Target, an archaeal thioredoxin domain-containing protein (the sequence may be a single domain of it): MRQSAVLWVMLLNLVLAGCTSPNNDLYSGEDISPNKAYRNFELIDSNNTTFNSSSIEGRVTVVNFFLTNCYDACSFITVDLKSLYDEFSVELEENLTFLSITVDPWRDGPGDLIDYMNYFNTSWTYLTTDDFVDGNFSSVEQIWSDFGITVVLTESQNSTSIEGRGHTVYYDVEHTNGIVIVGKDGLQRVRWSEDNWNLDGIKSDLALILQE

Starting binder, a 125-residue nanobody: QVQLVESGGGSVQAGGSLRLSCAASGSTSRILRMGWFRQAPGKEREGVAALNTPNGETYYADSVKGRFTVSLDNAKNTVYLQMNSLKPEDTALYYCAALLRFPSGSFRPEDYDYWGQGTQVTVSA

In silico complex, binder last:
């Protein structure tokens, strides 16, 4: 299947600029090479409690980007993450943690996160923020940037418009769906998105990263 | 993407029971709610019962509470509607529907993404 890196005639001349390298593909997902860091951050969780990223240092972290008012992929991604979470339960707390971070802080408050968690029967950490200043949610936008997540608000399309925090909001959110698995050293290892989503591949990658 | 096939409809006398089945195939892991709807001649389609697939919570219209039970067999991707103490008012074409979005709590037919063709239930006095 492979996109044709091979087919990329420019491969011989573009190996320095090539998109993929077969011999360097440790993971089934998209390798993040060179491994990228993220800046320390503070957000609020579903219990309206401050979450500090220092609390996950030393553990492998599965970081998911989602919104509660999601039309397509968020739902099956969350279902698959539940399966992943349950399968790797022996590793939780000491070696592994999961984070789901909103891309829709305008509508996703702590209570909305609780409703989502109850619906999917999930129990890991879900994060939002309320630090709206000068037109931005700077804390969560920093995180989106560090993880390469694009977030775009577009004109509302109908029944997906719901009340925002304190007022009616008429928009849809387009964003990069998926997860990033972060190693114990805080460096990003692999990305899985809606386009390449494969739970068995994700399980394989997570197992490899946990053994580092 | 998702196909739904209902079965189990038929004729029964008032006070009787029927069990409807809805077998789902295709992208079934994406289904977040399975709903049963019904439509009697000359009336609008109305919600009967629903089940949230991730957490198993169930919801019922007031007119069927205590008489109807919705359940799910994950292994067979099949949702059931057990209908007990049937009344002539329960006569309708019964539809299975699947919702693939995080629901806002509604029994509205327009919120559901996929529909079966329906199975007839007739309850005689």
């Amino acid at each position: 299947m492979r996109q044709s890196a091979v087919l990329w005639v420019m491969l011989l001349n573009l190996v320095l600029a090539g998109c993929t390298s077969p011999n360097n593909d440790l993971y089934s997902g998209e390798d993040i090479s060179p491994n990228k860091a993220y800046r320390n951050f503070e957000l609020i969780d579903s219990n309206n409690t401050t979450f500090n990223s220092s609390s996950i240092e030393g553990r492998v972290t599965v970081v998911n980007f989602f919104l509660t008012n999601c039309y397509d992929a968020c739902s099956f991604i969350t279902v698959d993450l539940k399966s992943l979470y349950d399968e790797f339960s022996v590793e939780l707390e000491e070696n592994l943690t999961f984070l789901s971070i909103t891309v829709d802080p305008w509508r996703d408050g702590p209570g909305d996160l609780i409703d989502y968690m109850n619906y999917f029967n999930t129990s890991w950490t879900y994060l939002t923020t309320d630090d709206f200043v000068d037109g931005n949610f700077s804390s969560v936008e920093q995180i989106w940037s560090d993880f390469g997540i694009t977030v775009v608000l577009t004109e509302s399309q109908n029944s997906t418009s719901i009340e925002g925090r304190g007022h009616t909001v008429y928009y849809d959110v387009e964003h990069t769906n998926g997860i990033v698995i972060v190693g114990k050293d805080g460096l990003q290892r692999v990305r899985w998105s809606e386009d390449n989503w494969n739970l068995d591949g994700i399980k394989s990658d997570l197992a490899l990263i946990l053994q580092e | 993407q998702v196909q739904l096939v209902e079965s189990g409809g038929g004729s029964v006398q008032a006070g009787g029971s029927l069990r409807l089945s809805c077998a789902a195939s295709g992208s079934t892991s994406r289904i977040l709610r399975m709903g049963w709807f019904r439509q009697a001649p000359g009336k609008e389609r109305e919600g009967v019962a629903a089940l949230n697939t991730p957490n198993g919570e169930t919801y019922y219209a007031d007119s069927v509470k205590g008489r109807f039970t919705v359940s799910l067999d994950n292994a067979k991707n099949t949702v059931y509607l057990q209908m007990n103490s049937l009344k002539p008012e329960d006569t309708a074409l019964y539809y299975c529907a699947a919702l693939l979005r995080f629901p806002s709590g509604s029994f509205r037919p327009e919120d559901y993404d996929y529909w079966g063709q329906g199975t007839q239930v007739t309850v005689s006095a």

The site of interest on the target combines helical residues (S75, F76, V79, D112, D115, Y116, N118, Y119 and F120) with loop residues (T68, C70, Y71 and N121). Numbering runs sequentially along each chain and follows no antibody scheme. Every structure and outcome here is computed, with binding judged from modelled interfaces and never measured.

Each round mutates the binder's CDR loops and compares the variant with the incumbent, the best design so far. The first incumbent is the starting nanobody, which has no reliably predicted position on the target.

## Round 1

What happens with L32F/P54N, which puts an aromatic ring in CDR1 and a polar amide in CDR2?

Result: Predicted affinity decreases. Phenylalanine offers more nonpolar surface and asparagine frees the backbone from proline's constraint, but neither design docks convincingly, so there are no contacts to explain the difference. The starting design stays.

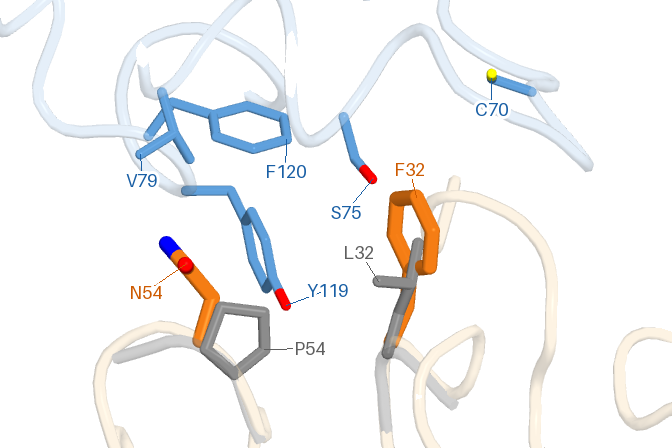
L32F/P54N near target C70, S75, V79, Y119 and F120, with the old binder laid onto the new pose; in the close-ups, old side chains are gray, new ones orange and target residues blue. Each close-up shows one of several predicted models, with close polar atoms joined by dashes; the discussion ignores those that don't recur across predictions.

## Round 2

How does N52A/N55D fare, trimming one CDR2 asparagine and making the other acidic?

Result: The variant comes out behind in the prediction. Both mutations remove an amide that can donate hydrogen bonds, but with the binder's placement still uncertain, no particular lost bond can be blamed.

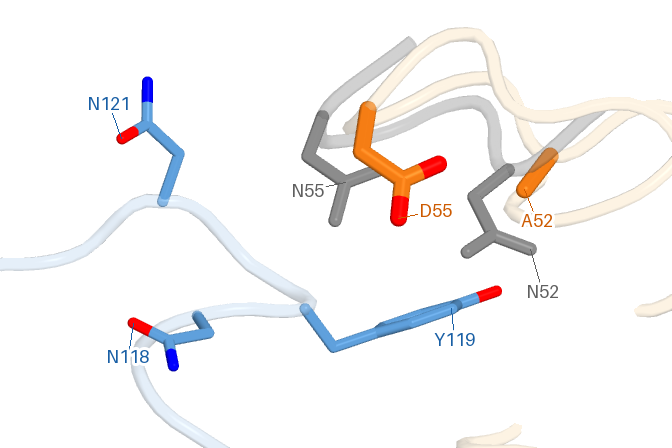
N52A/N55D with target N118, Y119 and N121.

## Round 3

What about L32F/E57Y, which adds an aromatic residue to both CDR1 and CDR2?

Result: Again, predicted affinity decreases. The extra rings bring no well-defined binding mode. L32F has now appeared in two unsuccessful pairs, though never alone.

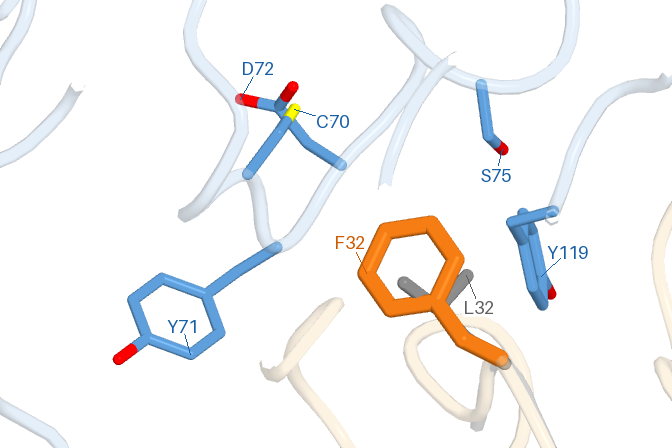
L32F near target C70, Y71, D72, S75 and Y119, with the old binder laid onto the new pose.

## Round 4

What follows from R33L/N52H, replacing a CDR1 charge with a hydrocarbon and a CDR2 amide with an imidazole ring?

Result: This pair falls behind in the prediction. Its docking is as uncertain as the incumbent's, so the cause is unclear, and the starting sequence remains in place.

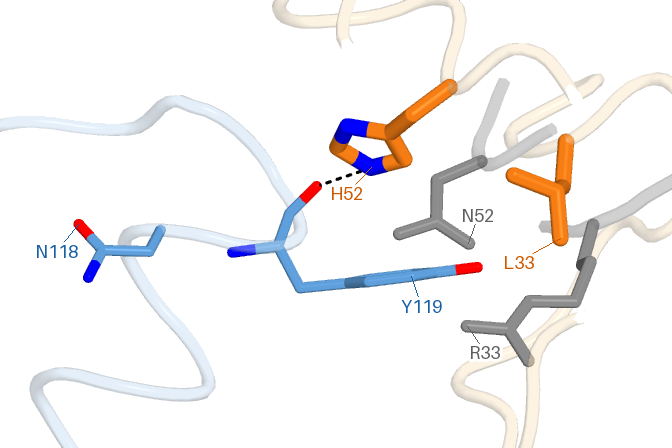
R33L/N52H with target N118 and Y119.

## Round 5

What does P54R/P103T do, exchanging a proline in each of CDR2 and CDR3?

Result: Predicted affinity increases, and the binder takes up a credible pose. Its R54 lies against target V79 and F120, while its T103 only grazes target Y119. Arginine's long stem can cover nonpolar surface, and losing a proline may let CDR3 adopt a more suitable shape, but the two effects cannot be separated here. Both mutations are carried forward.

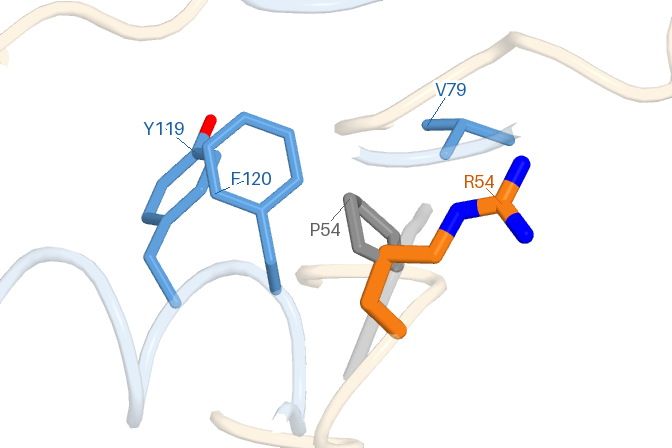
P54R with target V79, Y119 and F120.

## Round 6

In CDR3, how does R101V/F102Y compare, shortening one side chain and adding a hydroxyl to the next?

Result: The pair comes out ahead in the prediction and becomes the incumbent. Binder V101 keeps the arginine's contact with target Y71 and adds D72, suggesting that a long, charged side chain is unnecessary here. Binder F102 sat among target T68, Y116, Y119 and F120. Y102 keeps the last two and reaches V79, and its backbone hydrogen-bonds to Y119 as well as S75.

The whole pose shifts too. Binder L32 moves from target Y119 and F120 to F76 and V79, and binder R30 trades a salt bridge with target D80 for one with E194. No single contact can take the credit.

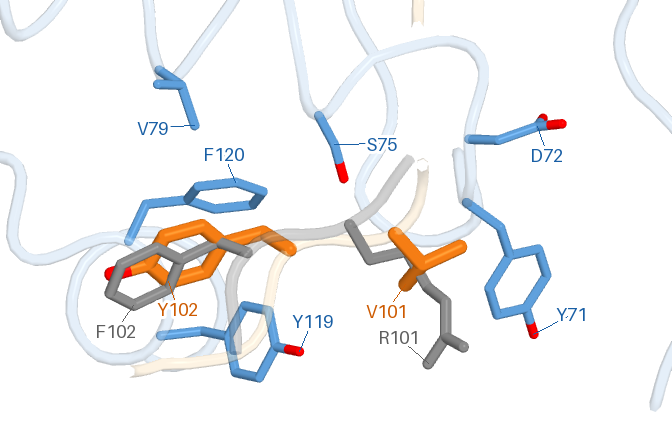
R101V/F102Y near target Y71, D72, S75, V79, Y119 and F120, with the old binder laid onto the new pose.

## Round 7

What is the effect of L32I/T103P, a leucine isomer in CDR1 together with the original proline in CDR3?

Result: Predicted affinity decreases sharply, and the binder can no longer be placed with confidence. In the incumbent, which stays, L32 rests against target S75, F76 and V79, while T103 merely brushes Y119. Isoleucine might fit differently, or proline might distort the loop beside binder Y102.

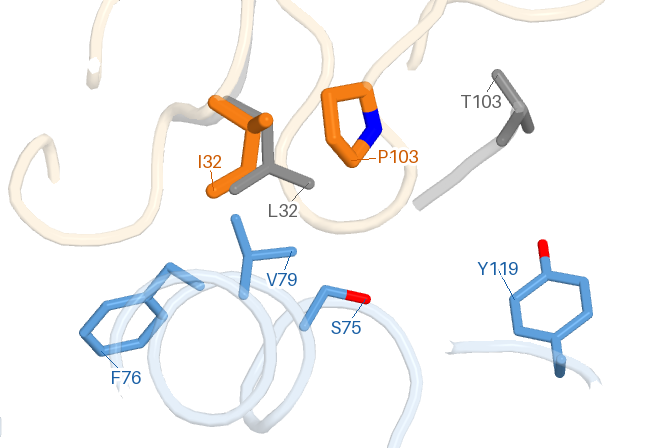
L32I/T103P near target S75, F76, V79 and Y119, with the variant laid onto the earlier design's pose.

## Round 8

And L32I/R54P, which pairs the same isoleucine with the original proline in CDR2?

Result: Predicted affinity increases greatly, and the pose moves again. Where binder L32 met target S75, F76 and V79, I32 nestles against Y119 and F120 and hydrogen-bonds to Y119 through its backbone. Binder R54 had touched target F76 and formed a salt bridge with D80, whereas P54 joins the cluster on Y119 and F120. Binder N52 now leans on and hydrogen-bonds to Y119, and binder N55 bonds to the target's N118 backbone.

Gathering around the two aromatic rings appears to outweigh the losses, which also include binder R30's salt bridge and the contacts of binder V101 with target D72 and binder Y102 with target V79. Both mutations are kept. Since I32 is tolerated here, P103 becomes the likelier culprit in round 7.

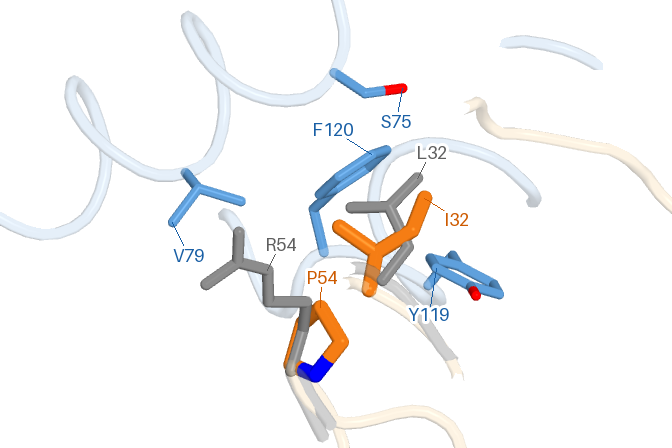
L32I/R54P near target S75, V79, Y119 and F120, with the old binder laid onto the new pose.

## Round 9

How does V101N/Y102F do, making one CDR3 residue polar and removing its neighbour's hydroxyl?

Result: It comes out behind in the prediction. Binder F102 matches Y102, touching target T68, Y116, Y119 and F120 with a backbone hydrogen bond to S75. Binder N101 gives up valine's packing against target Y71 for contact with C70 and a hydrogen bond to the Y71 backbone. Binder I32 also reaches target S75, and binder N55 gains a bond to the Y119 backbone.

These added contacts do not explain the decline. Burying an amide may cost more than its bond repays, or the tyrosine hydroxyl may matter in some unseen way. V101 and Y102 stay.

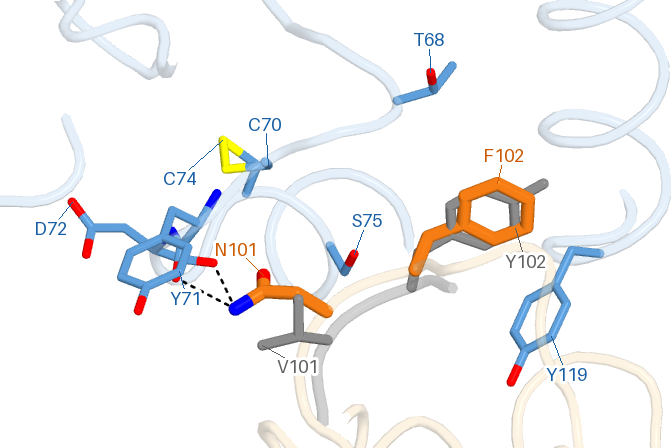
V101N/Y102F with target T68, C70, Y71, D72, C74, S75 and Y119.

## Round 10

What happens under N55D/Y102S, with an acid in CDR2 and a small polar residue in CDR3?

Result: The variant lands far behind in the prediction, with no dependable pose. Serine cannot fill the space that binder Y102 occupies among target T68, Y116, Y119 and F120. Nor can a charged aspartate replace binder N55 as a donor to the target's N118 backbone. Either loss could be responsible.

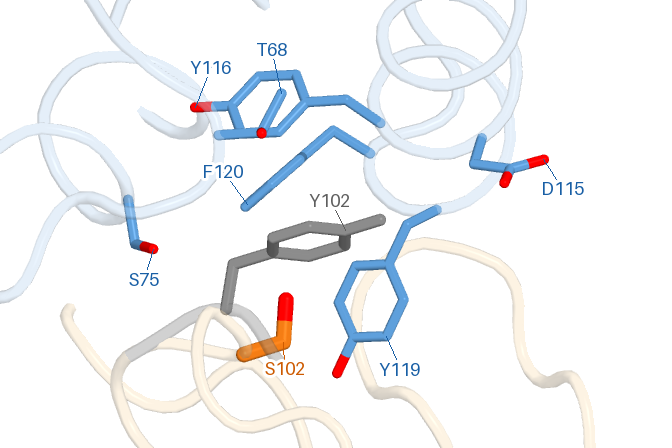
Y102S near target T68, S75, D115, Y116, Y119 and F120, with the variant laid onto the earlier design's pose.

## Round 11

How does S29N/Y102S compare, with the same serine and a different partner in CDR1?

Result: Predicted affinity again decreases steeply, and the docking becomes uncertain. Binder S29 makes only glancing contact with target V79, and N55 is unchanged this time. That points to the missing ring at binder position 102, although S29N is untested alone.

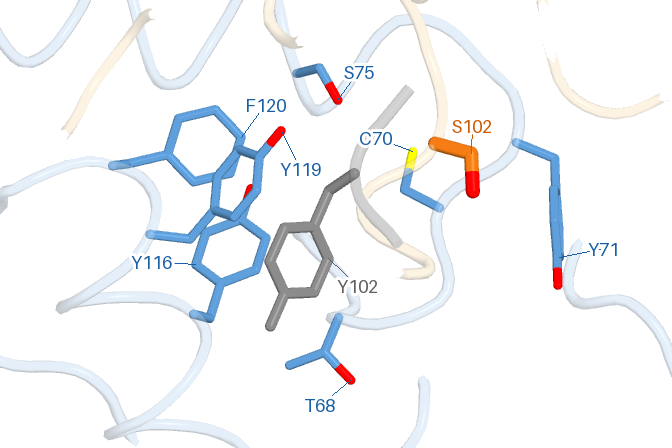
Y102S with target T68, C70, Y71, S75, Y116, Y119 and F120.

## Round 12

What comes of R30F/N52I, two hydrophobic substitutions in CDR1 and CDR2?

Result: The pair trails far behind in the prediction and loses its defined position. In the incumbent, R30 lies along target F76, and N52 both touches and hydrogen-bonds to target Y119. Isoleucine's side chain cannot make that bond, and phenylalanine may not fit where the flexible arginine does.

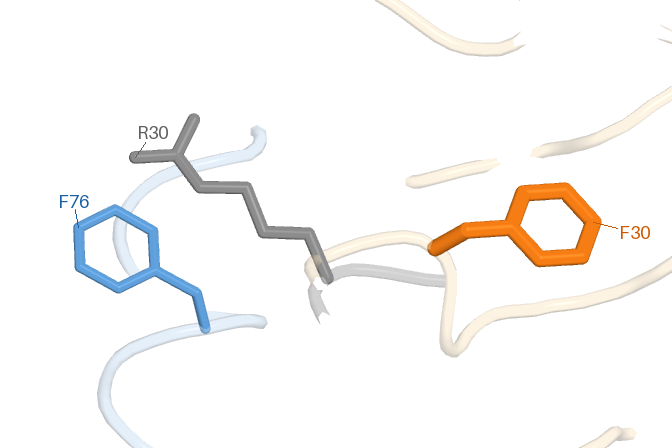
R30F with target F76.

## Round 13

What about R33F/N55G, which gives CDR1 a ring and takes a side chain from CDR2?

Result: There is a large decrease in predicted affinity, and no trustworthy pose remains. Binder R33 hydrogen-bonds to target Y119, while binder N55 rests on Y119 and bonds to the N118 backbone. Neither replacement offers a side-chain hydrogen bond, so the pair plausibly dismantles the polar network around Y119.

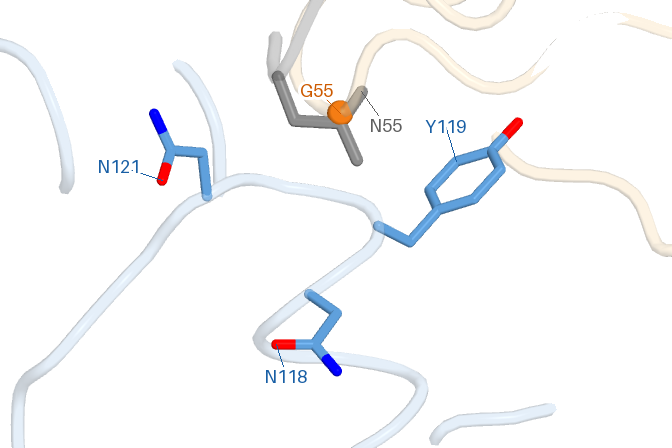
N55G with target N118, Y119 and N121.

## Round 14

How does N55D/Y102N fare, combining the CDR2 acid with an amide in CDR3?

Result: It comes out well behind in the prediction, again without reliable docking. Asparagine is larger than serine but lacks the broad face that binder Y102 presents to target Y116, Y119 and F120. All three variants without a ring here lose the pose, though this one also gives up binder N55's amide.

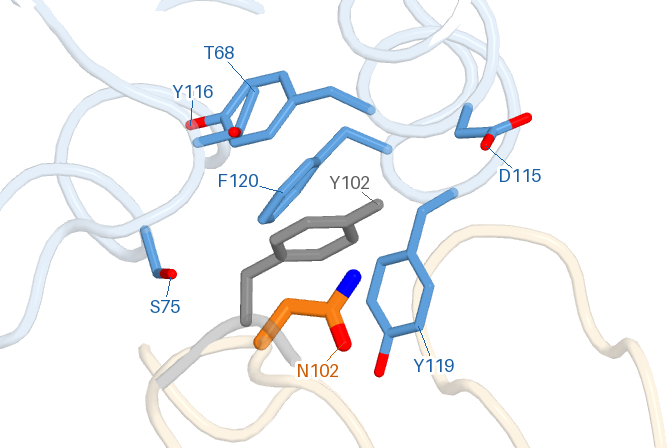
Y102N near target T68, S75, D115, Y116, Y119 and F120, with the variant laid onto the earlier design's pose.

## Round 15

What does S104K do on its own, placing a long, positive side chain in CDR3?

Result: Predicted affinity increases. Binder S104 has no consistent partner on the target, whereas K104 forms a salt bridge with target D112. As the only mutation, it earns the credit, most likely by adding a charge pair while leaving the other contacts intact. This variant is the new incumbent.

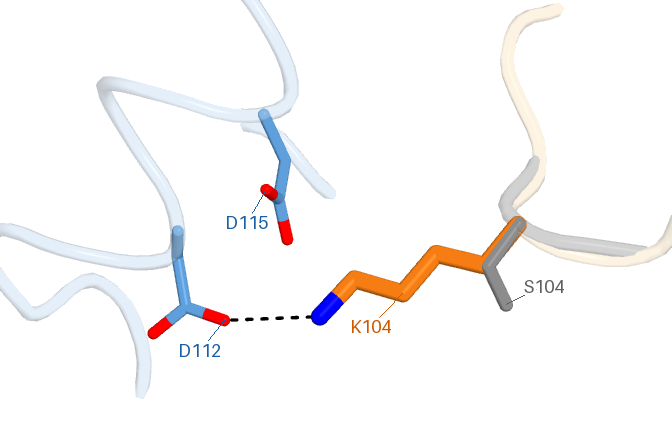
S104K with target D112 and D115.

## Round 16

What follows from R33I/T103F, which makes one position each in CDR1 and CDR3 hydrophobic?

Result: Predicted affinity decreases heavily, and the pose becomes unreliable. Isoleucine removes the hydrogen bond from binder R33 to target Y119, against which the arginine also rests. Binder T103 has no lasting target contact to lose, but a bulky ring there could disturb the loop. The incumbent keeps both residues.

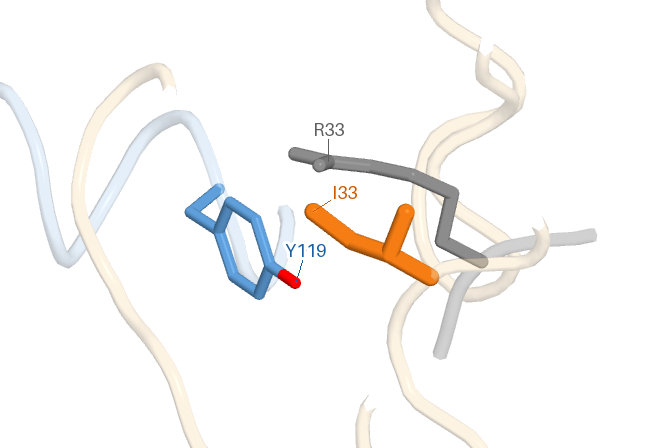
R33I with target Y119.

## Round 17

How does I32L/L100T compare, restoring leucine in CDR1 and putting a smaller, polar residue in CDR3?

Result: The variant comes out behind in the prediction. Binder L32 keeps isoleucine's contacts with target Y119 and F120, including the backbone hydrogen bond, and binder T100 skims target S75 just as leucine did. The visible change lies elsewhere, as binder R33 and N52 both lose their hydrogen bonds to Y119. One or both mutations may subtly reposition these neighbours. Neither is kept.

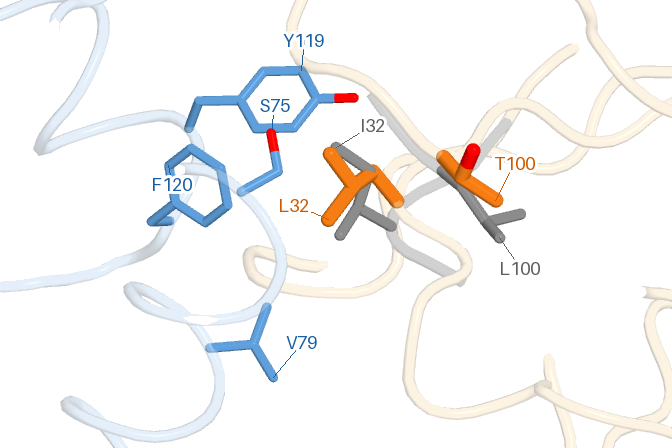
I32L/L100T with target S75, V79, Y119 and F120.

## What the predictions favor

The best design is the incumbent from round 15, carrying L32I/R101V/F102Y/P103T/S104K. It has a confidently modelled interface and comes out far ahead of the start in the prediction.

Final sequence: QVQLVESGGGSVQAGGSLRLSCAASGSTSRIIRMGWFRQAPGKEREGVAALNTPNGETYYADSVKGRFTVSLDNAKNTVYLQMNSLKPEDTALYYCAALLVYTKGSFRPEDYDYWGQGTQVTVSA

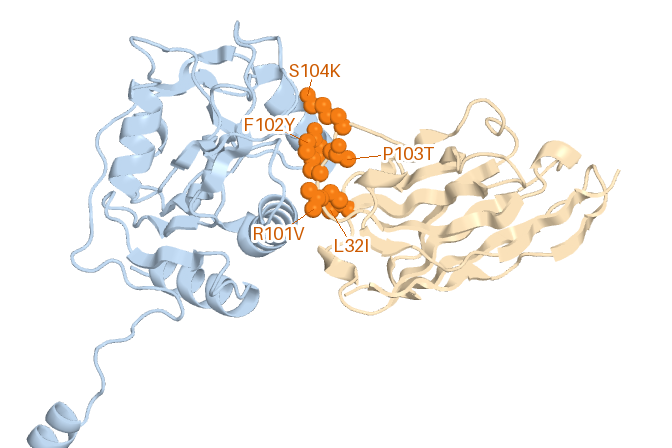
The whole final complex, with the target pale blue, the binder pale orange and the side chains that differ from the start as orange spheres.

The predictions favor a binder that surrounds target Y119 and F120 with all three CDRs. Binder position 102 wants an aromatic ring, here tyrosine, to contact those two residues along with target T68 and Y116 while its backbone bonds to S75. Compact nonpolar residues, binder I32 and P54, cover the same aromatic pair. Around them, binder R33 and N52 hydrogen-bond to target Y119, and binder N55 to the N118 backbone.

Farther out, the favored design sets binder V101 against target Y71, binder R30 against target F76, and a positive charge, binder K104, opposite target D112. Only that lysine is tested alone, so the other preferences are inferred from paired mutations.

The predictions argue against small polar residues at binder position 102, proline at 103, and replacing the hydrogen-bonding side chains at 33, 52 and 55 with nonpolar or acidic ones. Even conservative swaps deserve caution if they disturb the bonds around target Y119.